Mutations in a minibinder against a Roseomonas cytosolic protein

An arginine near the N-terminus, flanking a patch of aromatic side chains, distinguished the site on the target, a cytosolic protein from Roseomonas. All structures and binding changes described here were computed, and none was confirmed by measurement.

Target sequence: MSAVRCFLDLSTAHLSDEDRALLDACAGHDTGEVLCARTPYGWFVFASEERPEISDTLWGLFQAARGQGCEYLLFDRDAPMLEDFATFEWNA

Starting 70-residue binder: SMNTKVSLEKDGRVFVFEVPGDVDQEEAEEEMEKIYDEVVEELGEEILNNEALLMVHLMAKFFERVLKKS

Co-folded model of the target and the binder:
Amino acid sequence: MSAVRCFLDLSTAHLSDEDRALLDACAGHDTGEVLCARTPYGWFVFASEERPEISDTLWGLFQAARGQGCEYLLFDRDAPMLEDFATFEWNA
Amino acid sequence: SMNTKVSLEKDGRVFVFEVPGDVDQEEAEEEMEKIYDEVVEELGEEILNNEALLMVHLMAKFFERVLKKS
């Protein structure tokens, strides 16, 4: 039986402007602080076990994903928000 | 909203994920198989030793071709 890989699906509302800028700067690069890719509605992010130079908020989300057995995060504007984590300004 | 389950099983790896909307499951899975082969060809078999990087490249192409292409 092959190994299964999982990702935690959550709202882009959990990303600050600074977190989004960091993810955009890293997207598509082999050697950035964060391994990630831009998607049509957000970012797909590898939740590393060792903390990179990222915000406390983003690190908490990495740990939340890992705590659920997920090695990745899919930040998607249409995904639900997590109850225990901060969200950032939006004008719906 | 409706989600479509997509799986990829290749070289001892299995990925299962749900994507939004009206994506045909069988067609999406066929496209992911092609994408896997393309990524390995473009970046070399060494990428198989870095699963996080492999996954990031796979999903970038998948989202572009399957979720945004129209």
């Amino acid at each position: 039986m092959s190994a299964v890989r999982c990702f935690l699906d959550l709202s882009t509302a959990h990303l600050s402007d600074e977190d989004r800028a960091l993810l955009d700067a890293c997207a598509g690069h082999d050697t950035g602080e964060v391994l990630c890719a831009r998607t049509p509605y957000g970012w797909f992010v590898f939740a590393s076990e060792e903390r990179p130079e990222i915000s406390d908020t983003l690190w908490g989300l990495f740990q939340a994903a890992r705590g659920q057995g997920c090695e990745y995060l899919l930040f998607d504007r249409d995904a639900p928000m997590l109850e225990d984590f901060a969200t950032f300004e939006w004008n719906a | 909203s409706m989600n479509t389950k997509v799986s990829l099983e290749k070289d001892g790896r299995v990925f299962v994920f749900e994507v939004p909307g009206d994506v045909d499951q069988e067609e999406a899975e066929e496209e992911m198989e092609k994408i896997y082969d393309e990524v390995v060809e473009e970046l070399g078999e060494e990428i198989l030793n870095n699963e996080a990087l492999l996954m990031v490249h796979l999903m970038a192409k998948f989202f572009e071709r399957v979720l945004k292409k129209s």

In trial 1, E9D+F15I altered two binder strand residues that had no steady target contact. Predicted binding was about the same. Neither replacement engaged the target, and the starting sequence remained the working design.

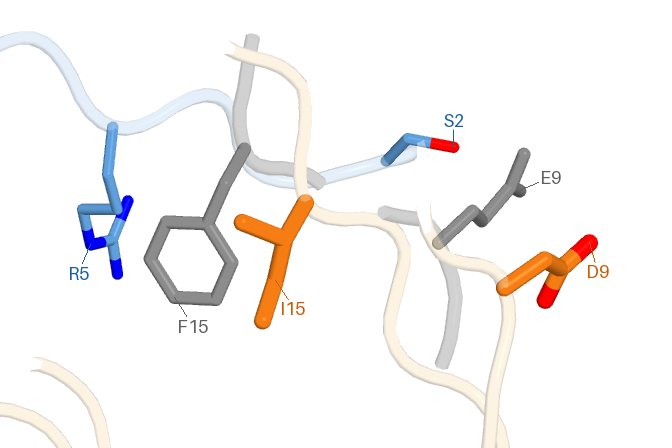
E9D+F15I with target S2 and R5, showing old side chains in gray, new ones in orange and target residues in blue. Dashes in these pictures mark polar contacts in a single prediction; the text goes by what most predictions agree on, which may be fewer bonds.

Trial 2 made R13N+E51N. Binder R13 had no steady partner, while E51, on helix 3, formed a salt bridge with target R5. The mutant was predicted to bind less avidly. It could not be placed reliably, possibly because neutral asparagine could not replace the charge pair.

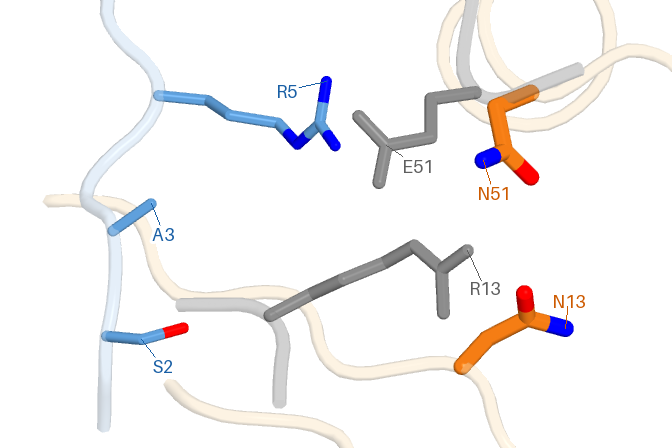
R13N+E51N with target S2, A3 and R5.

Trial 3, R13K+F63K, changed the same strand arginine and binder F63, which lay against target T39 and L74. The variant was expected to underperform the working design. Its position was uncertain, but a flexible, charged lysine may have covered this patch less well than a ring.

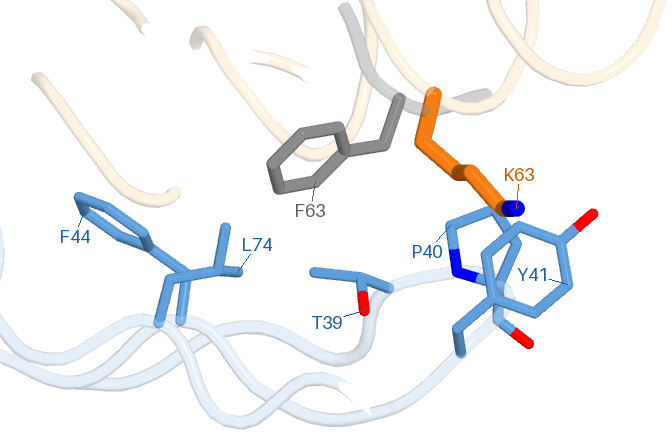
F63K overlaid on the earlier design's pose, with target T39, P40, Y41, F44 and L74.

Trial 4, E51I+V56F, replaced the partner of target R5 and the binder valine nestled among target L35, C36, A37 and F44. Modelled binding was poorer. No dependable arrangement emerged, and either lost charge or crowding by phenylalanine could have been responsible.

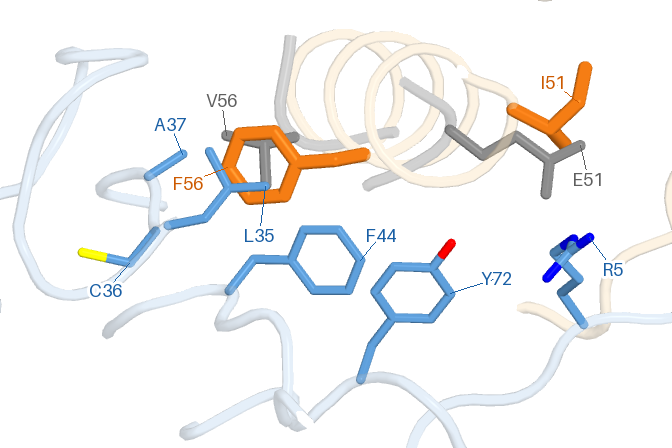
E51I+V56F with target R5, L35, C36, A37, F44 and Y72.

Trial 5, F17L+F63Y, altered a binder strand residue without steady contacts and the ring resting on target T39 and L74. Predicted binding was weaker. The complex was poorly defined, so any penalty for burying the tyrosine hydroxyl remained conjecture.

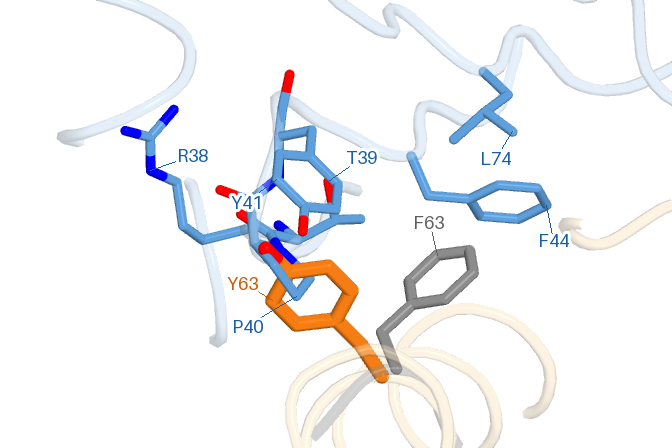
F63Y overlaid on the earlier design's pose, with target R38, T39, P40, Y41, F44 and L74.

Trial 6 made R13Q+V14F on the binder's second strand, where R13 lacked a partner and V14 grazed target S2. The mutant was predicted to bind much as before. Its F14 only brushed target A3, apparently burying little of the added ring.

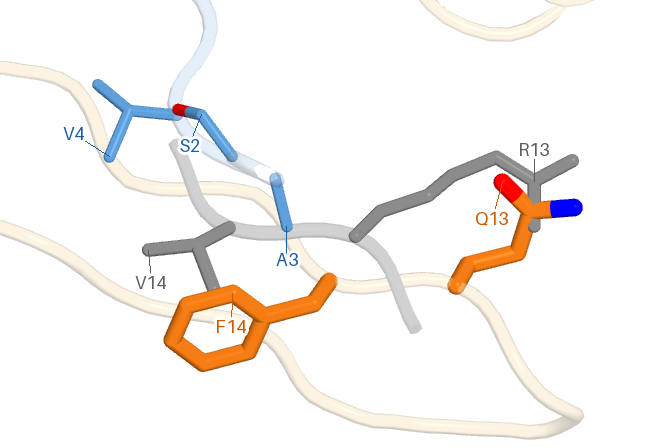
R13Q+V14F with target S2, A3 and V4.

Trial 7, V56W+A60V, enlarged the binder valine beside target L35, C36, A37 and F44, and an alanine that skimmed target A37. The variant was expected to fall far short of the working design. It had no clear binding position, plausibly because the added bulk held helix 3 off the target's strands.

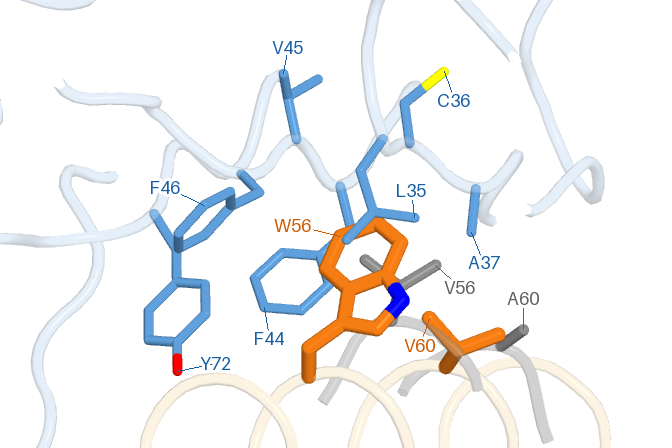
V56W+A60V with target L35, C36, A37, F44, V45, F46 and Y72.

Trial 8, G12Y+E51Y, replaced a binder loop glycine without steady contacts and the glutamate paired with target R5. Modelled binding was much poorer. Placement was unreliable; loss of the salt bridge may have contributed, as may strain in the loop.

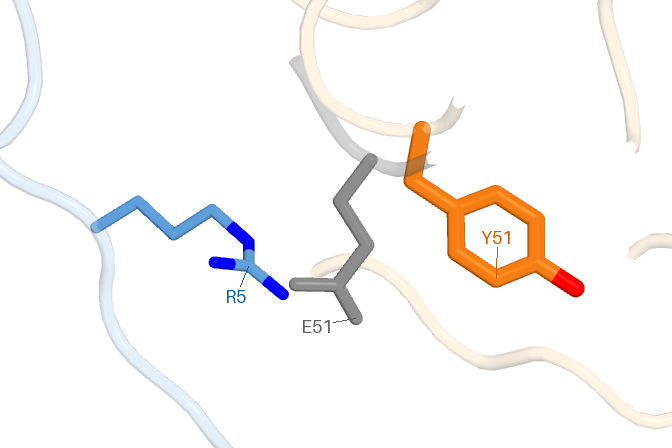
E51Y with target R5.

Trial 9 made A52P+K68A. Binder A52 rested on target F46, while K68 had no steady partner. Predicted binding was stronger, and both mutations entered the working design. P52 still met target F46, and A68 grazed target P40. Proline may have fitted the aromatic face or steadied the start of helix 3, although its effect was not isolated.

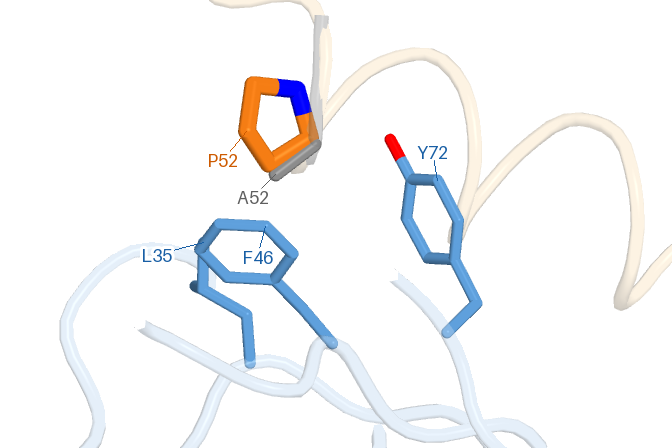
A52P with target L35, F46 and Y72.

Trial 10 made E18L+F63H. Binder E18 brushed target F7, and F63 now contacted target T39, F44 and L74. The mutant was predicted to bind less avidly. L18 still only brushed F7, H63 met target T39, P40 and L74, and binder V14 lost its packing against target S2. Histidine may have given up the F44 contact without gaining a polar partner.

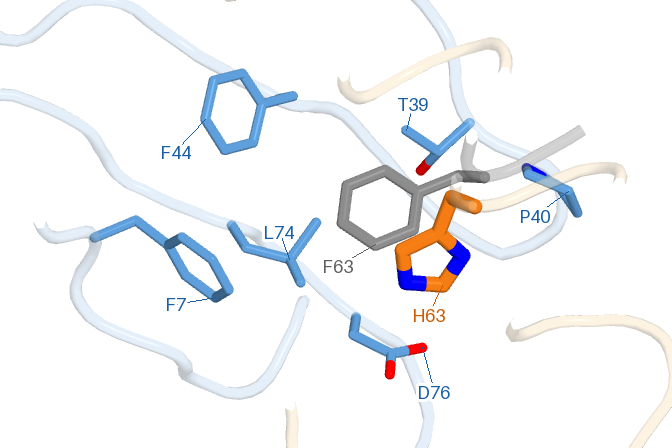
F63H with target F7, T39, P40, F44, L74 and D76.

Trial 11, P52F+M55F, replaced the binder residues lying against target F46 and Y72, respectively. The variant was expected to trail the working design by a wide margin. No trustworthy complex emerged, perhaps because two bulky rings could not fit against this aromatic surface.

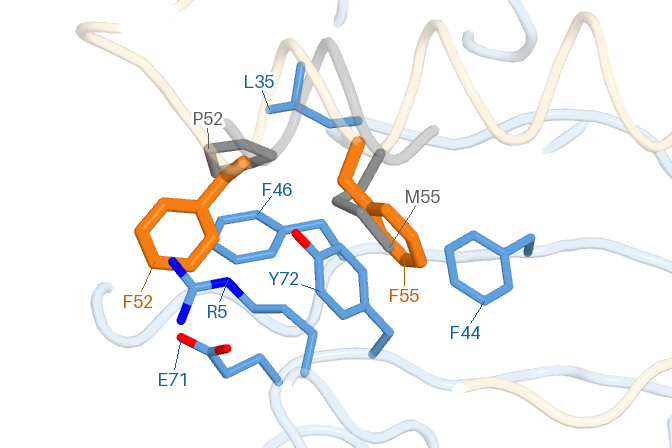
P52F+M55F with target R5, L35, F44, F46, E71 and Y72.

Trial 12 made V56I+M59E. Both original binder residues touched target F44, with V56 also meeting target L35, C36 and A37. Modelled binding was much poorer. The binder's position was unresolved; burying a carboxylate against F44 was a plausible cost, though isoleucine may also have crowded the site.

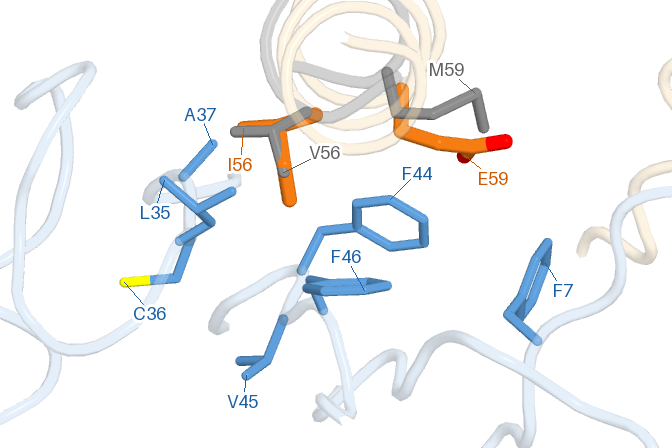
V56I+M59E with target F7, L35, C36, A37, F44, V45 and F46.

Trial 13, E18D+E64H, changed binder glutamates that lightly touched target F7 and P40, respectively. Predicted binding was about the same, and neither mutation was kept. H64 hydrogen-bonded to the backbone of target R38 and lay against T39 and P40, while binder L53 gained contact with target L35. These added contacts left the lack of improvement unexplained.

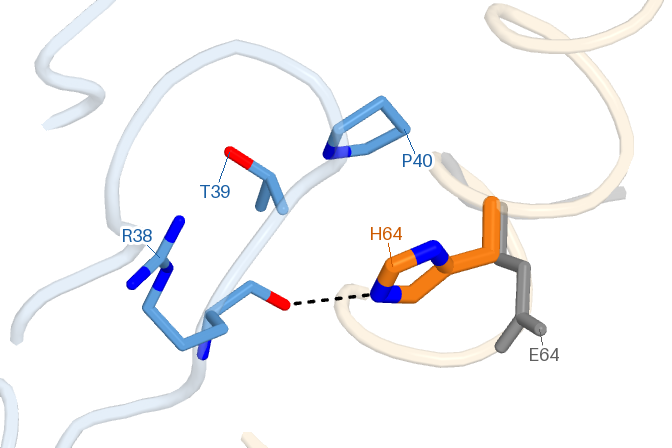
E64H with target R38, T39 and P40.

Trial 14 made F63H+A68K. Binder F63 contacted target T39, F44 and L74, and A68 grazed target P40. The mutant was predicted to bind more avidly and became the working design. H63 met target Y41 and L74 and hydrogen-bonded to D76. The restored K68 lay along target Y41 and formed salt bridges with D76 and D78. Binder E18 gained a backbone hydrogen bond with target R5, and binder V56 reached target V45 and F46. Given trial 10, histidine's value seemed to depend on context, perhaps on sharing this acidic patch with lysine.

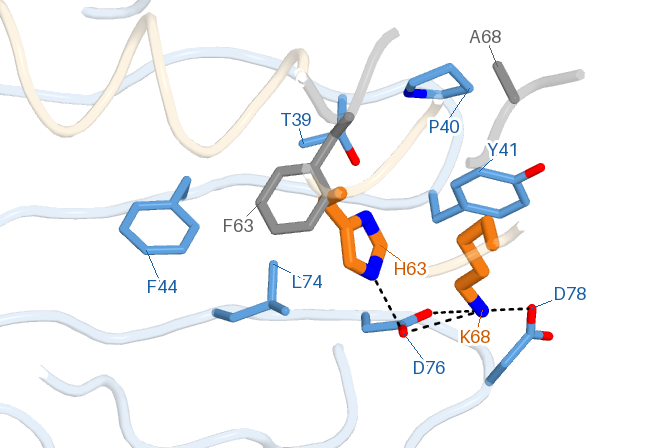
F63H+A68K with target T39, P40, Y41, F44, L74, D76 and D78.

Trial 15 made F17G+M55V. Both original binder residues now leaned on target R5, and M55 also touched target Y72. The variant was expected to underperform the working design severely. V55 retained only Y72, G17 had no steady contact, and binder F15 and E18 lost their respective packing and backbone bond with R5. The smaller residues probably dismantled the surface around this arginine, and glycine may have loosened the strand.

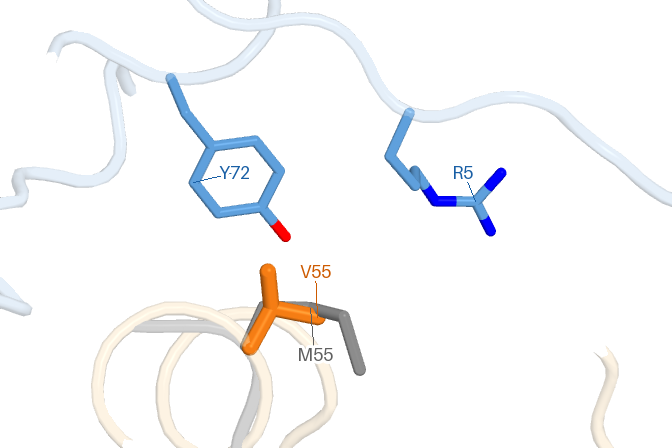
M55V with target R5 and Y72.

Trial 16 made L43F+L53F. Binder L43 had no steady contact, while L53 touched target D30 and L35. Modelled binding was better, and both mutations were kept. F53 spread across target G28, H29, D30 and L35, F43 skimmed target G28, and binder H57 gained contact with target A37. Broader coverage of this loop probably helped, though neither mutation was tried alone.

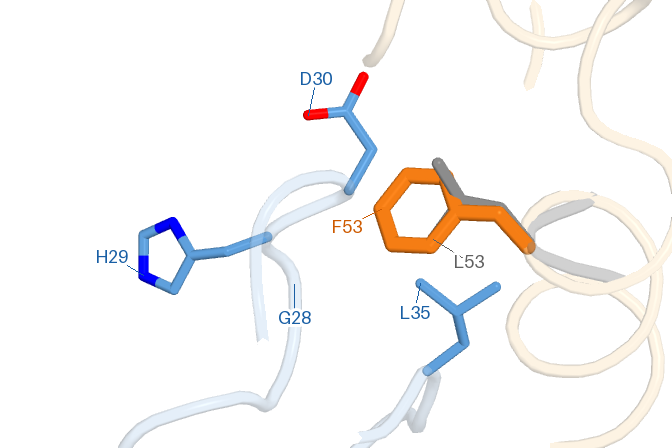
L53F with target G28, H29, D30 and L35.

The best design overall came from trial 16. It carried L43F+A52P+L53F+F63H, had a confidently modelled interface and was predicted to bind far better than the start.

Final sequence: SMNTKVSLEKDGRVFVFEVPGDVDQEEAEEEMEKIYDEVVEEFGEEILNNEPFLMVHLMAKFHERVLKKS

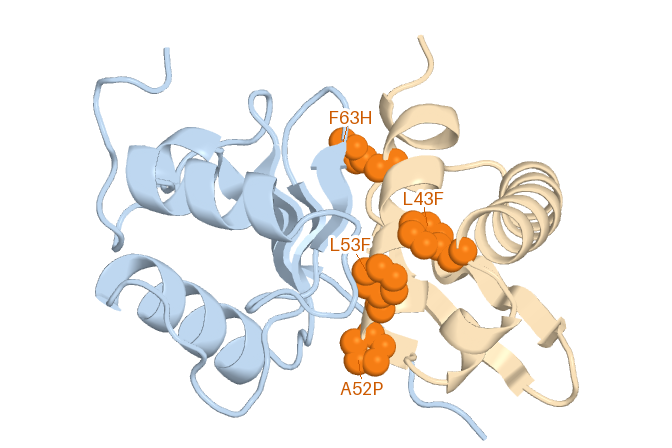
The whole final complex, with the target pale blue, the binder pale orange and side chains differing from the start as orange spheres.

The predictions favored an interface carried by binder helix 3. Its core had a compact proline at 52 against target F46, an aromatic ring at 53 over the loop around target H29, valine at 56 against the strands, and flexible methionines at 55 and 59 against target Y72 and F44. Polar partners flanked this core: glutamate at 51 for target R5, and histidine at 63 together with lysine at 68 for the acidic patch of target D76 and D78. Binder V16 and E18 added backbone hydrogen bonds to target R5.

Although mutations always came in pairs, the predictions argued against losing the binder's charge at 51, enlarging 56, placing a charge at 59, putting rings at both 52 and 55, shrinking 17 and 55 together, or using lysine or tyrosine at 63.